# Reshaping a minibinder, side chain by side chain

Our target was a dinitrogenase iron-molybdenum cofactor biosynthesis domain-containing protein from Bacillota.

Target sequence: MMIAAATEENGMSAVIPDTMERAKGVMLFDLETDDPPRFVTENLAKHIVEAQCEALLCGFIYDTQFFETVAGAGVTRYLAAGLTVEEAVTAMNAYQLNMIPDYVGGPGCSDHGHDHEDCGCEKS

Starting binder: VKKLTEEELEAYLKAYKERFKKEGYDVSERVLKHMFAFAQRQYPDDEEAGLRQLEAFIENYIKYYKRRKAQ

Structure prediction before any mutation:
């Protein structure tokens, strides 16, 4: 099972930033094997989809095209901002993460254009 | 949503997988389990609100899948 994690740096102890767009790259790793993780810094959505990731551990997503690309490929987005990759995987395996339903300002967010909180639904 | 026994959970997973399959999407059990866990945390004593939350997740998930026009 391939997992993607948006991080500020290469490493499984790296922190997941508050927004997808602040990530320096994406860690790509398989929970079912001991294969070494990979870190990619460009063409992130393409790599996530081509690796056949089932999950993306990240912060809120402002880039609508990025969101649509990963969501349309069946990649589930989990809100993991502030956690390390290792912490986020533990929380995901324990079913403790909230799913990200839409990009910031998208129709799957119920709070249209309210304020600038990091709820993920403020800016349309 | 109340906490489910293993058998009750399996029955719900089967029903919701069929729901997604009618829309052309073979959703994973991991995704469905996360939806249930969230509904249980947010609405432990309000079954109707929990089910409404599950419906909202399902509708949004299917929306983006259909945009890709996958079979």
């Amino acid at each position: 099972m391939m997992i993607a994690a948006a991080t500020e740096e290469n490493g499984m102890s790296a922190v997941i930033p508050d927004t997808m767009e602040r990530a320096k790259g994406v860690m790509l790793f398989d929970l079912e094997t001991d294969d070494p993780p990979r870190f990619v810094t460009e063409n992130l959505a393409k790599h996530i989809v081509e690796a056949q990731c089932e999950a993306l551990l990240c912060g809120f997503i402002y880039d609508t095209q990025f969101f649509e690309t990963v969501a349309g490929a069946g990649v589930t987005r989990y809100l993991a901002a502030g956690l390390t990759v290792e912490e986020a995987v533990t929380a995901m395996n324990a079913y403790q993460l909230n799913m990200i339903p839409d990009y910031v300002g998208g129709p799957g967010c119920s709070d249209h254009g309210h304020d600038h909180e990091d709820c993920g639904c403020e800016k349309s | 949503v109340k906490k489910l026994t293993e058998e009750e959970l399996e029955a719900y997973l089967k029903a919701y997988k069929e729901r997604f399959k009618k829309e052309g999407y073979d959703v994973s059990e991991r995704v469905l389990k996360h939806m249930f866990a969230f509904a249980q945390r947010q609405y432990p004593d309000d079954e109707e609100a929990g089910l409404r939350q599950l419906e909202a997740f399902i509708e949004n998930y299917i929306k983006y899948y259909k945009r890709r026009k996958a079979q």

Every structure and binding outcome here was predicted by computation, not measured.

## Candidate 1: p.Arg30Phe and p.Phe38Glu

Incorporating p.Arg30Phe and p.Phe38Glu into binder helix 2 was predicted to boost affinity. Position 30 gave up a hydrogen bond to target Asn93 but spread from Met1 onto Met92 and Tyr95, plausible partners for a nonpolar ring. Binder Glu38 stayed against target Asn98 and added a hydrogen bond to the Met99 backbone. Either mutation could have helped, and both entered the baseline.

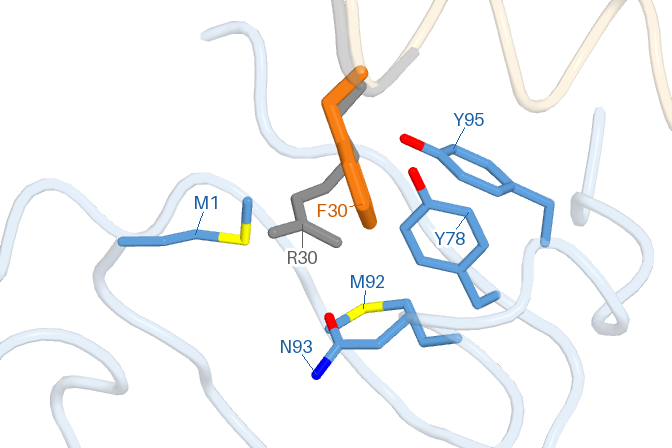
Here is p.Arg30Phe, with the old side chain gray, the new one orange, and target residues including Met1, Met92 and Tyr95 blue. In every panel, a dashed line is a polar contact in that particular model; some don't hold up in repeat predictions, and the text doesn't count them.

## Candidate 2: p.Phe30Gln, p.Glu38Asp and p.Tyr65His

What p.Phe30Gln, p.Glu38Asp and p.Tyr65His did to predicted binding was weaken it greatly. No reliable pose emerged. Binder Tyr65 had lacked a steady contact, so losing the Phe30 ring or shortening Glu38 seemed likelier causes. The baseline stood.

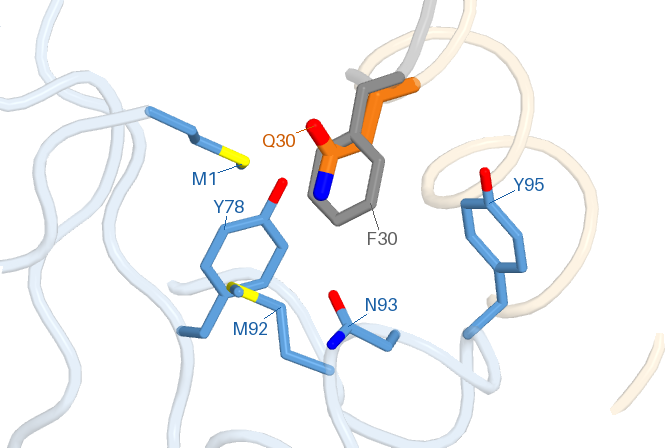
This is p.Phe30Gln beside target Met1, Met92 and Tyr95.

## Candidate 3: p.Glu38Arg and p.Arg67Lys

Once p.Glu38Arg and p.Arg67Lys were in the sequence, predicted affinity was about the same, and the baseline stayed. Despite its reversed charge, position 38 still met target Asn98 and the Met99 backbone, suggesting that charge mattered little there. On binder helix 3, lysine preserved the salt bridge to target Glu68.

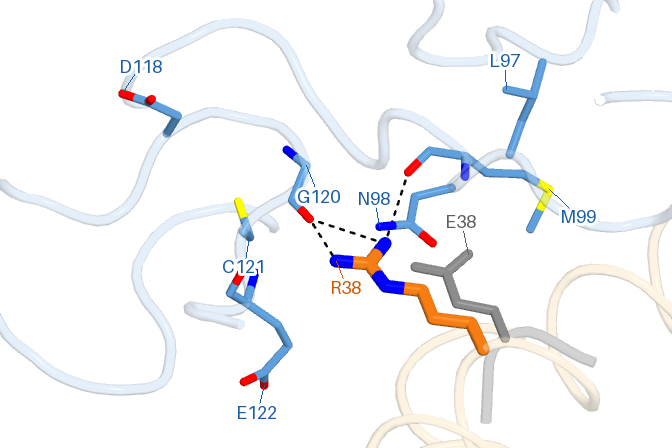
Here p.Glu38Arg appears with target Asn98 and Met99.

## Candidate 4: p.Asn60Ser

Introducing p.Asn60Ser into helix 3 raised computed affinity and gave us a new baseline. Serine, like asparagine, touched target Pro101 and hydrogen-bonded to its backbone, so the local contacts did not explain the gain. Elsewhere, binder Tyr25 picked up a hydrogen bond to the backbone of target Gly74.

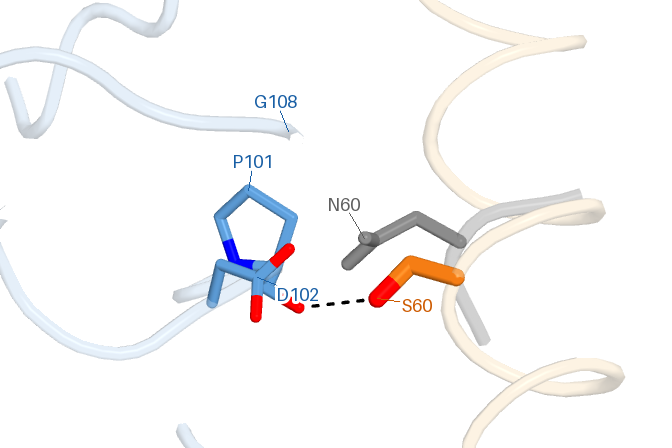
We see p.Asn60Ser near target Pro101 and Asp102.

## Candidate 5: p.Glu29Ala

What p.Glu29Ala did to modelled binding was leave it essentially as it was. Neither side chain at this helix 2 position made lasting contact with the target, and the mutation was not kept.

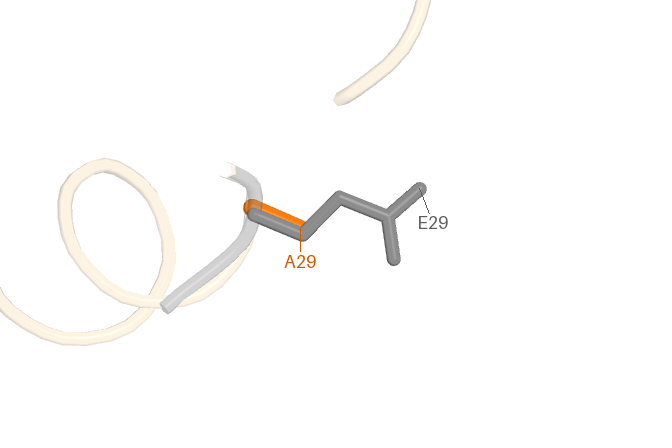
This is p.Glu29Ala, with no target residue near enough to draw.

## Candidate 6: p.Phe30Ile and p.Glu38Lys

With p.Phe30Ile and p.Glu38Lys in place, expected affinity was far lower, and the baseline held. The binder could not be placed with confidence. Since position 38 had tolerated a positive charge earlier, suspicion fell on position 30, where branched isoleucine might substitute poorly for a flat ring. Neither mutation was tested alone, though.

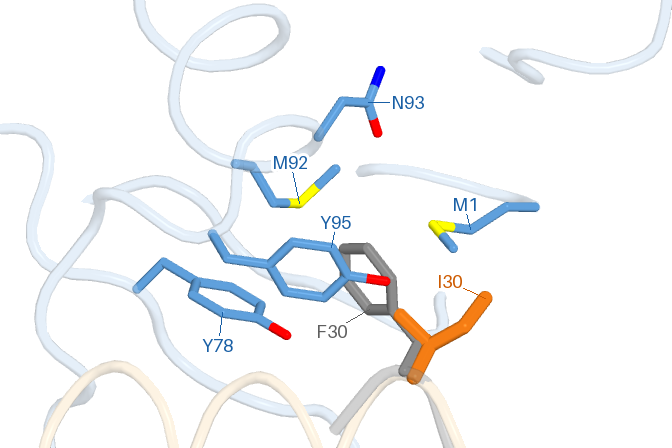
Here p.Phe30Ile is laid onto the earlier design's pose, beside target Met1, Met92 and Tyr95.

## Candidate 7: p.Val31Thr, p.Lys33Arg and p.His34Asn

Incorporating p.Val31Thr, p.Lys33Arg and p.His34Asn into helix 2 improved predicted affinity. Threonine, shaped like valine but carrying a hydroxyl, kept the packing against target Thr76 and added a hydrogen bond to it. Arginine lay against target Tyr95, as lysine had. Binder Asn34 exchanged histidine's hydrogen bonds to the target backbone at Met92 and Leu97 for one to Tyr78. Better pairing with the target's hydroxyl groups may have helped, and all three joined the baseline.

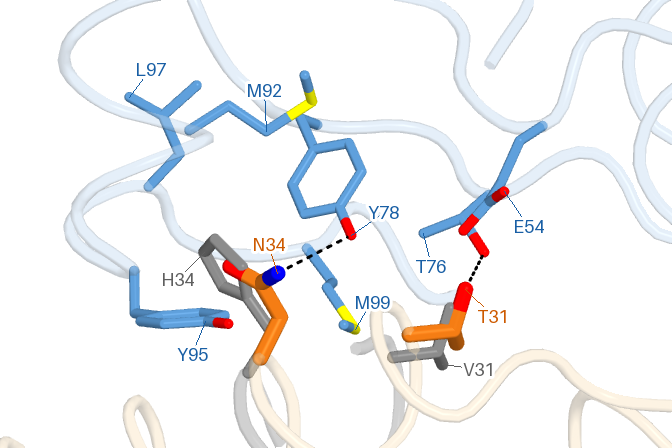
These are p.His34Asn and p.Val31Thr with target Glu54, Thr76, Tyr78 and Tyr95.

## Candidate 8: p.Arg33Trp and p.Tyr64Phe

The effect of p.Arg33Trp and p.Tyr64Phe on computed binding was to weaken it sharply. Tryptophan still rested on target Tyr95. On helix 3, phenylalanine remained among target Phe67, Glu68 and Ala71 and reached Tyr103, but had no hydroxyl to bond with Asp102. That loss, the bulky tryptophan, or both could have been responsible. Neither mutation was kept.

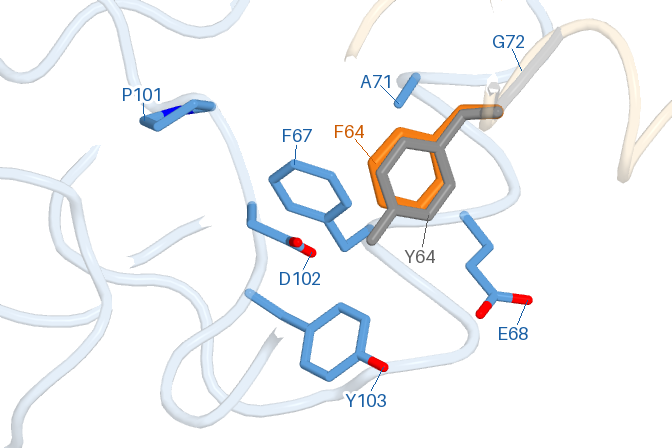
Here is p.Tyr64Phe among target Phe67, Glu68, Ala71 and Asp102.

## Candidate 9: p.Arg41Asn and p.Tyr64Phe

Once p.Arg41Asn and p.Tyr64Phe were in, modelled affinity was lower, so the baseline remained. On helix 2, the shorter asparagine held the backbone of target Tyr95 but lost arginine's hydrogen bonds to Asn98 and the Leu97 backbone, along with its packing on Gln96. Binder position 64 again lost its bond to target Asp102, which cast further suspicion on removing the hydroxyl without isolating its effect.

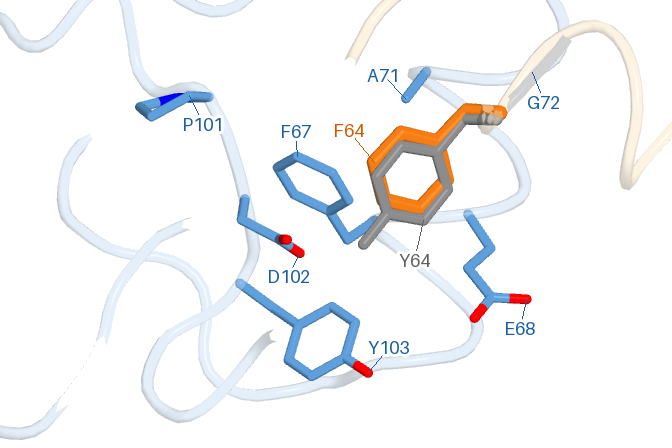
We see p.Tyr64Phe with target Phe67, Asp102 and Tyr103.

## Candidate 10: p.Gln42Asn

Incorporating p.Gln42Asn was not predicted to alter affinity appreciably. This helix 2 glutamine had only grazed target Asn98, so the shorter asparagine, with no steady contact, apparently gave up little. The baseline was unchanged.

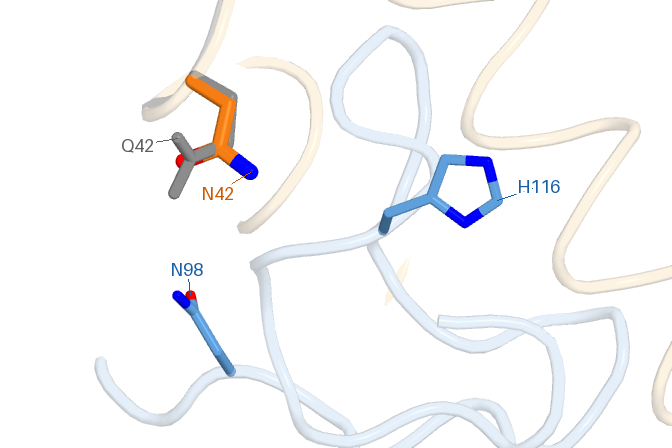
This is p.Gln42Asn near target Asn98 and His116.

## Candidate 11: p.Thr5Ser, p.Gly50Ala and p.Arg68His

What p.Thr5Ser, p.Gly50Ala and p.Arg68His did to expected binding was weaken it severely, and all were dropped. Binder positions 5, in a loop, and 50, in helix 3, had no stable target contact before or after, while histidine touched target Gly72 as arginine had. Binder Phe30 lost contact with target Glu54, but the contacts hardly explained so large a fall.

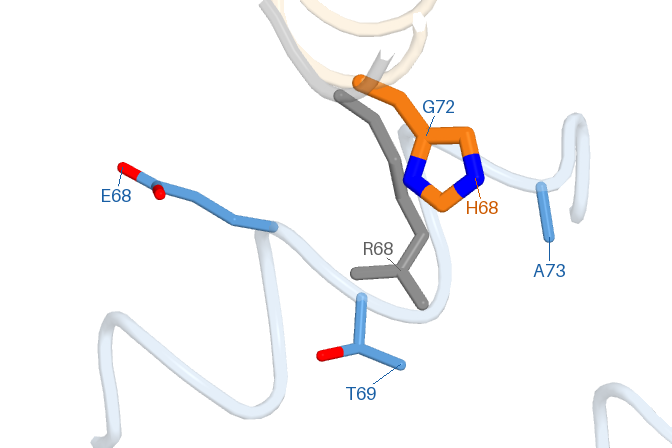
Here p.Arg68His sits beside target Thr69 and Gly72.

## Candidate 12: p.Tyr61Trp and p.Tyr65Arg

With p.Tyr61Trp and p.Tyr65Arg in helix 3, predicted affinity was lower, and the baseline stood. Binder Tyr61 had packed against and hydrogen-bonded to target Thr76, whereas the larger tryptophan lay on Gly74. Binder Arg65 went well beyond tyrosine's faint contact, bonding to the backbone of target Gly72 and lying along Gly72 to Gly74. Those additions perhaps could not make up for leaving Thr76.

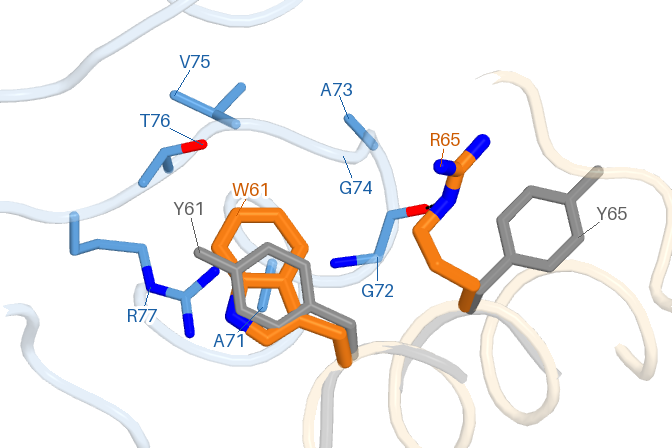
These are p.Tyr65Arg and p.Tyr61Trp with target Gly72, Gly74 and Thr76.

## Candidate 13: p.Glu38Arg, p.Arg41Tyr and p.Tyr64Gly

Introducing p.Glu38Arg, p.Arg41Tyr and p.Tyr64Gly cut computed affinity steeply. The pose shifted: binder Arg38 only brushed target Asn98 and Met99, binder Tyr41 kept none of arginine's hydrogen bonds, and glycine scarcely reached target Asp102. Glycine both removes the ring and tends to destabilize helices, although the blame could not be apportioned. Nothing was carried forward.

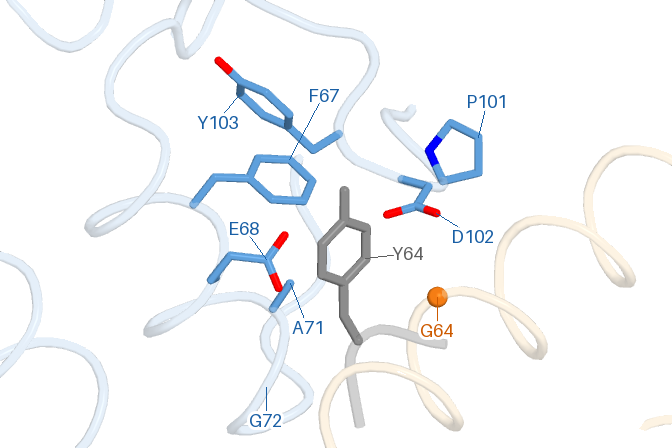
We see p.Tyr64Gly opposite target Phe67, Glu68, Ala71 and Asp102.

## Candidate 14: p.Tyr61Phe and p.Lys63Arg

What p.Tyr61Phe and p.Lys63Arg did to predicted binding was strengthen it greatly, and this helix 3 pair entered the baseline. Phenylalanine stayed on target Thr76 without tyrosine's hydrogen bond, suggesting that this hydroxyl was dispensable. Arginine kept lysine's salt bridge to target Asp102 and also reached Pro107. Elsewhere, binder Thr31 gained a hydrogen bond to target Glu54. We could credit only the pair.

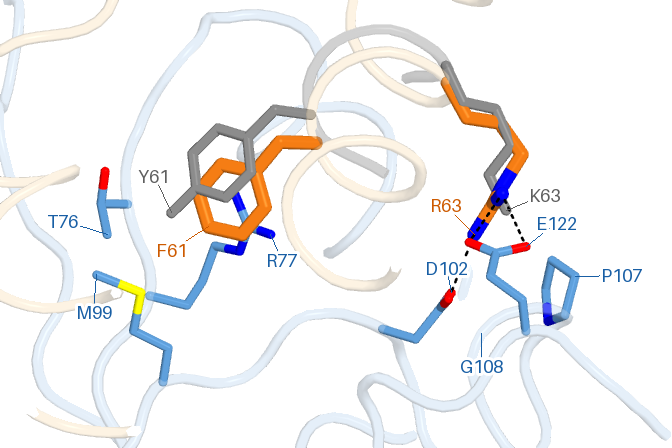
Here are p.Tyr61Phe and p.Lys63Arg with target Thr76, Asp102 and Pro107.

## Candidate 15: p.Arg33Phe

Once p.Arg33Phe was in helix 2, modelled affinity was lower, so arginine stayed. Both side chains lay against target Tyr95, leaving no obvious explanation in the contacts. Possibly that ring preferred a positively charged neighbor, which would also fit the earlier tryptophan result.

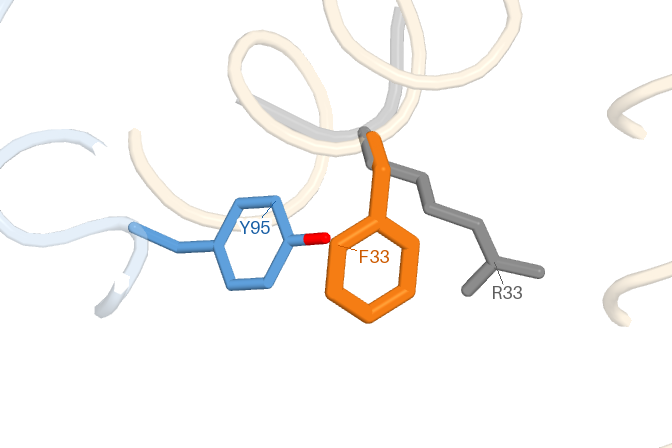
This is p.Arg33Phe against target Tyr95.

## Candidate 16: p.Asn34Ile, p.Phe61Arg and p.Arg67Lys

Incorporating p.Asn34Ile, p.Phe61Arg and p.Arg67Lys was predicted to reduce affinity greatly, and the baseline held. Isoleucine touched target Tyr78 but could not hydrogen-bond to it. Binder Arg61 bonded to target Thr76 and Asp102, yet brought its positive charge close to target Arg77, a likely repulsion. This time binder Lys67 lost the salt bridge to target Glu68 and lay on Val104. Any of these could have contributed.

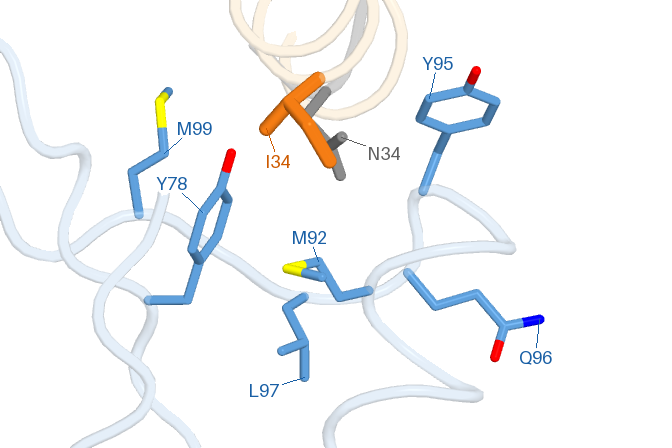
Here p.Asn34Ile appears among target Tyr78, Tyr95 and Met99.

## The resulting design and what the predictions favored

Candidate 14 was the best overall, with a confidently modelled interface and far better predicted binding than the start. It carried p.Arg30Phe, p.Val31Thr, p.Lys33Arg, p.His34Asn, p.Phe38Glu, p.Asn60Ser, p.Tyr61Phe and p.Lys63Arg.

Final binder: VKKLTEEELEAYLKAYKERFKKEGYDVSEFTLRNMFAEAQRQYPDDEEAGLRQLEAFIESFIRYYKRRKAQ

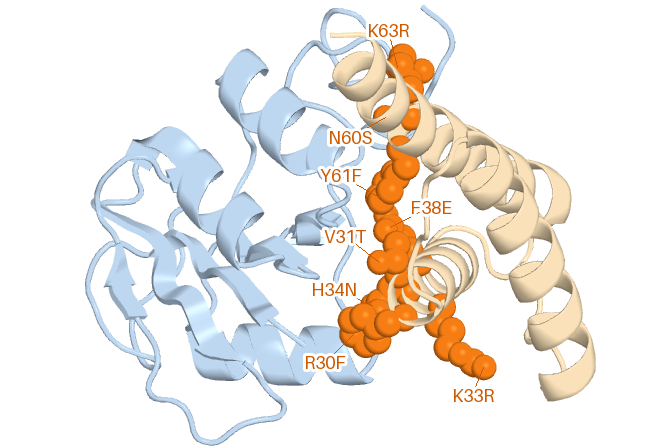
The whole final complex shows the target in pale blue, the binder in pale orange, and side chains that differ from the start as orange spheres.

So what did this target want? Most mutations came in groups, so the answer was largely inferred. On binder helix 2, the predictions favored phenylalanine at 30 against target Met1, Met92 and Tyr95, and small polar residues at 31 and 34 to bond with target Thr76 and Tyr78. They favored arginine at 33 beside target Tyr95, a long polar side chain at 38 for the target's Met99 backbone, and arginine at 41 to span target Tyr95 to Asn98.

On helix 3, they favored serine at 60 by target Pro101, phenylalanine at 61 on target Thr76, and tyrosine at 64, with its ring against target Phe67 and its hydroxyl on Asp102. Arginines at 63 and 67 answered the target's acidic Asp102 and Glu68.

The predictions went against designs that replaced binder Phe30, Arg41 or Tyr64, or that put an aromatic ring at 33, isoleucine at 34, or tryptophan or arginine at 61.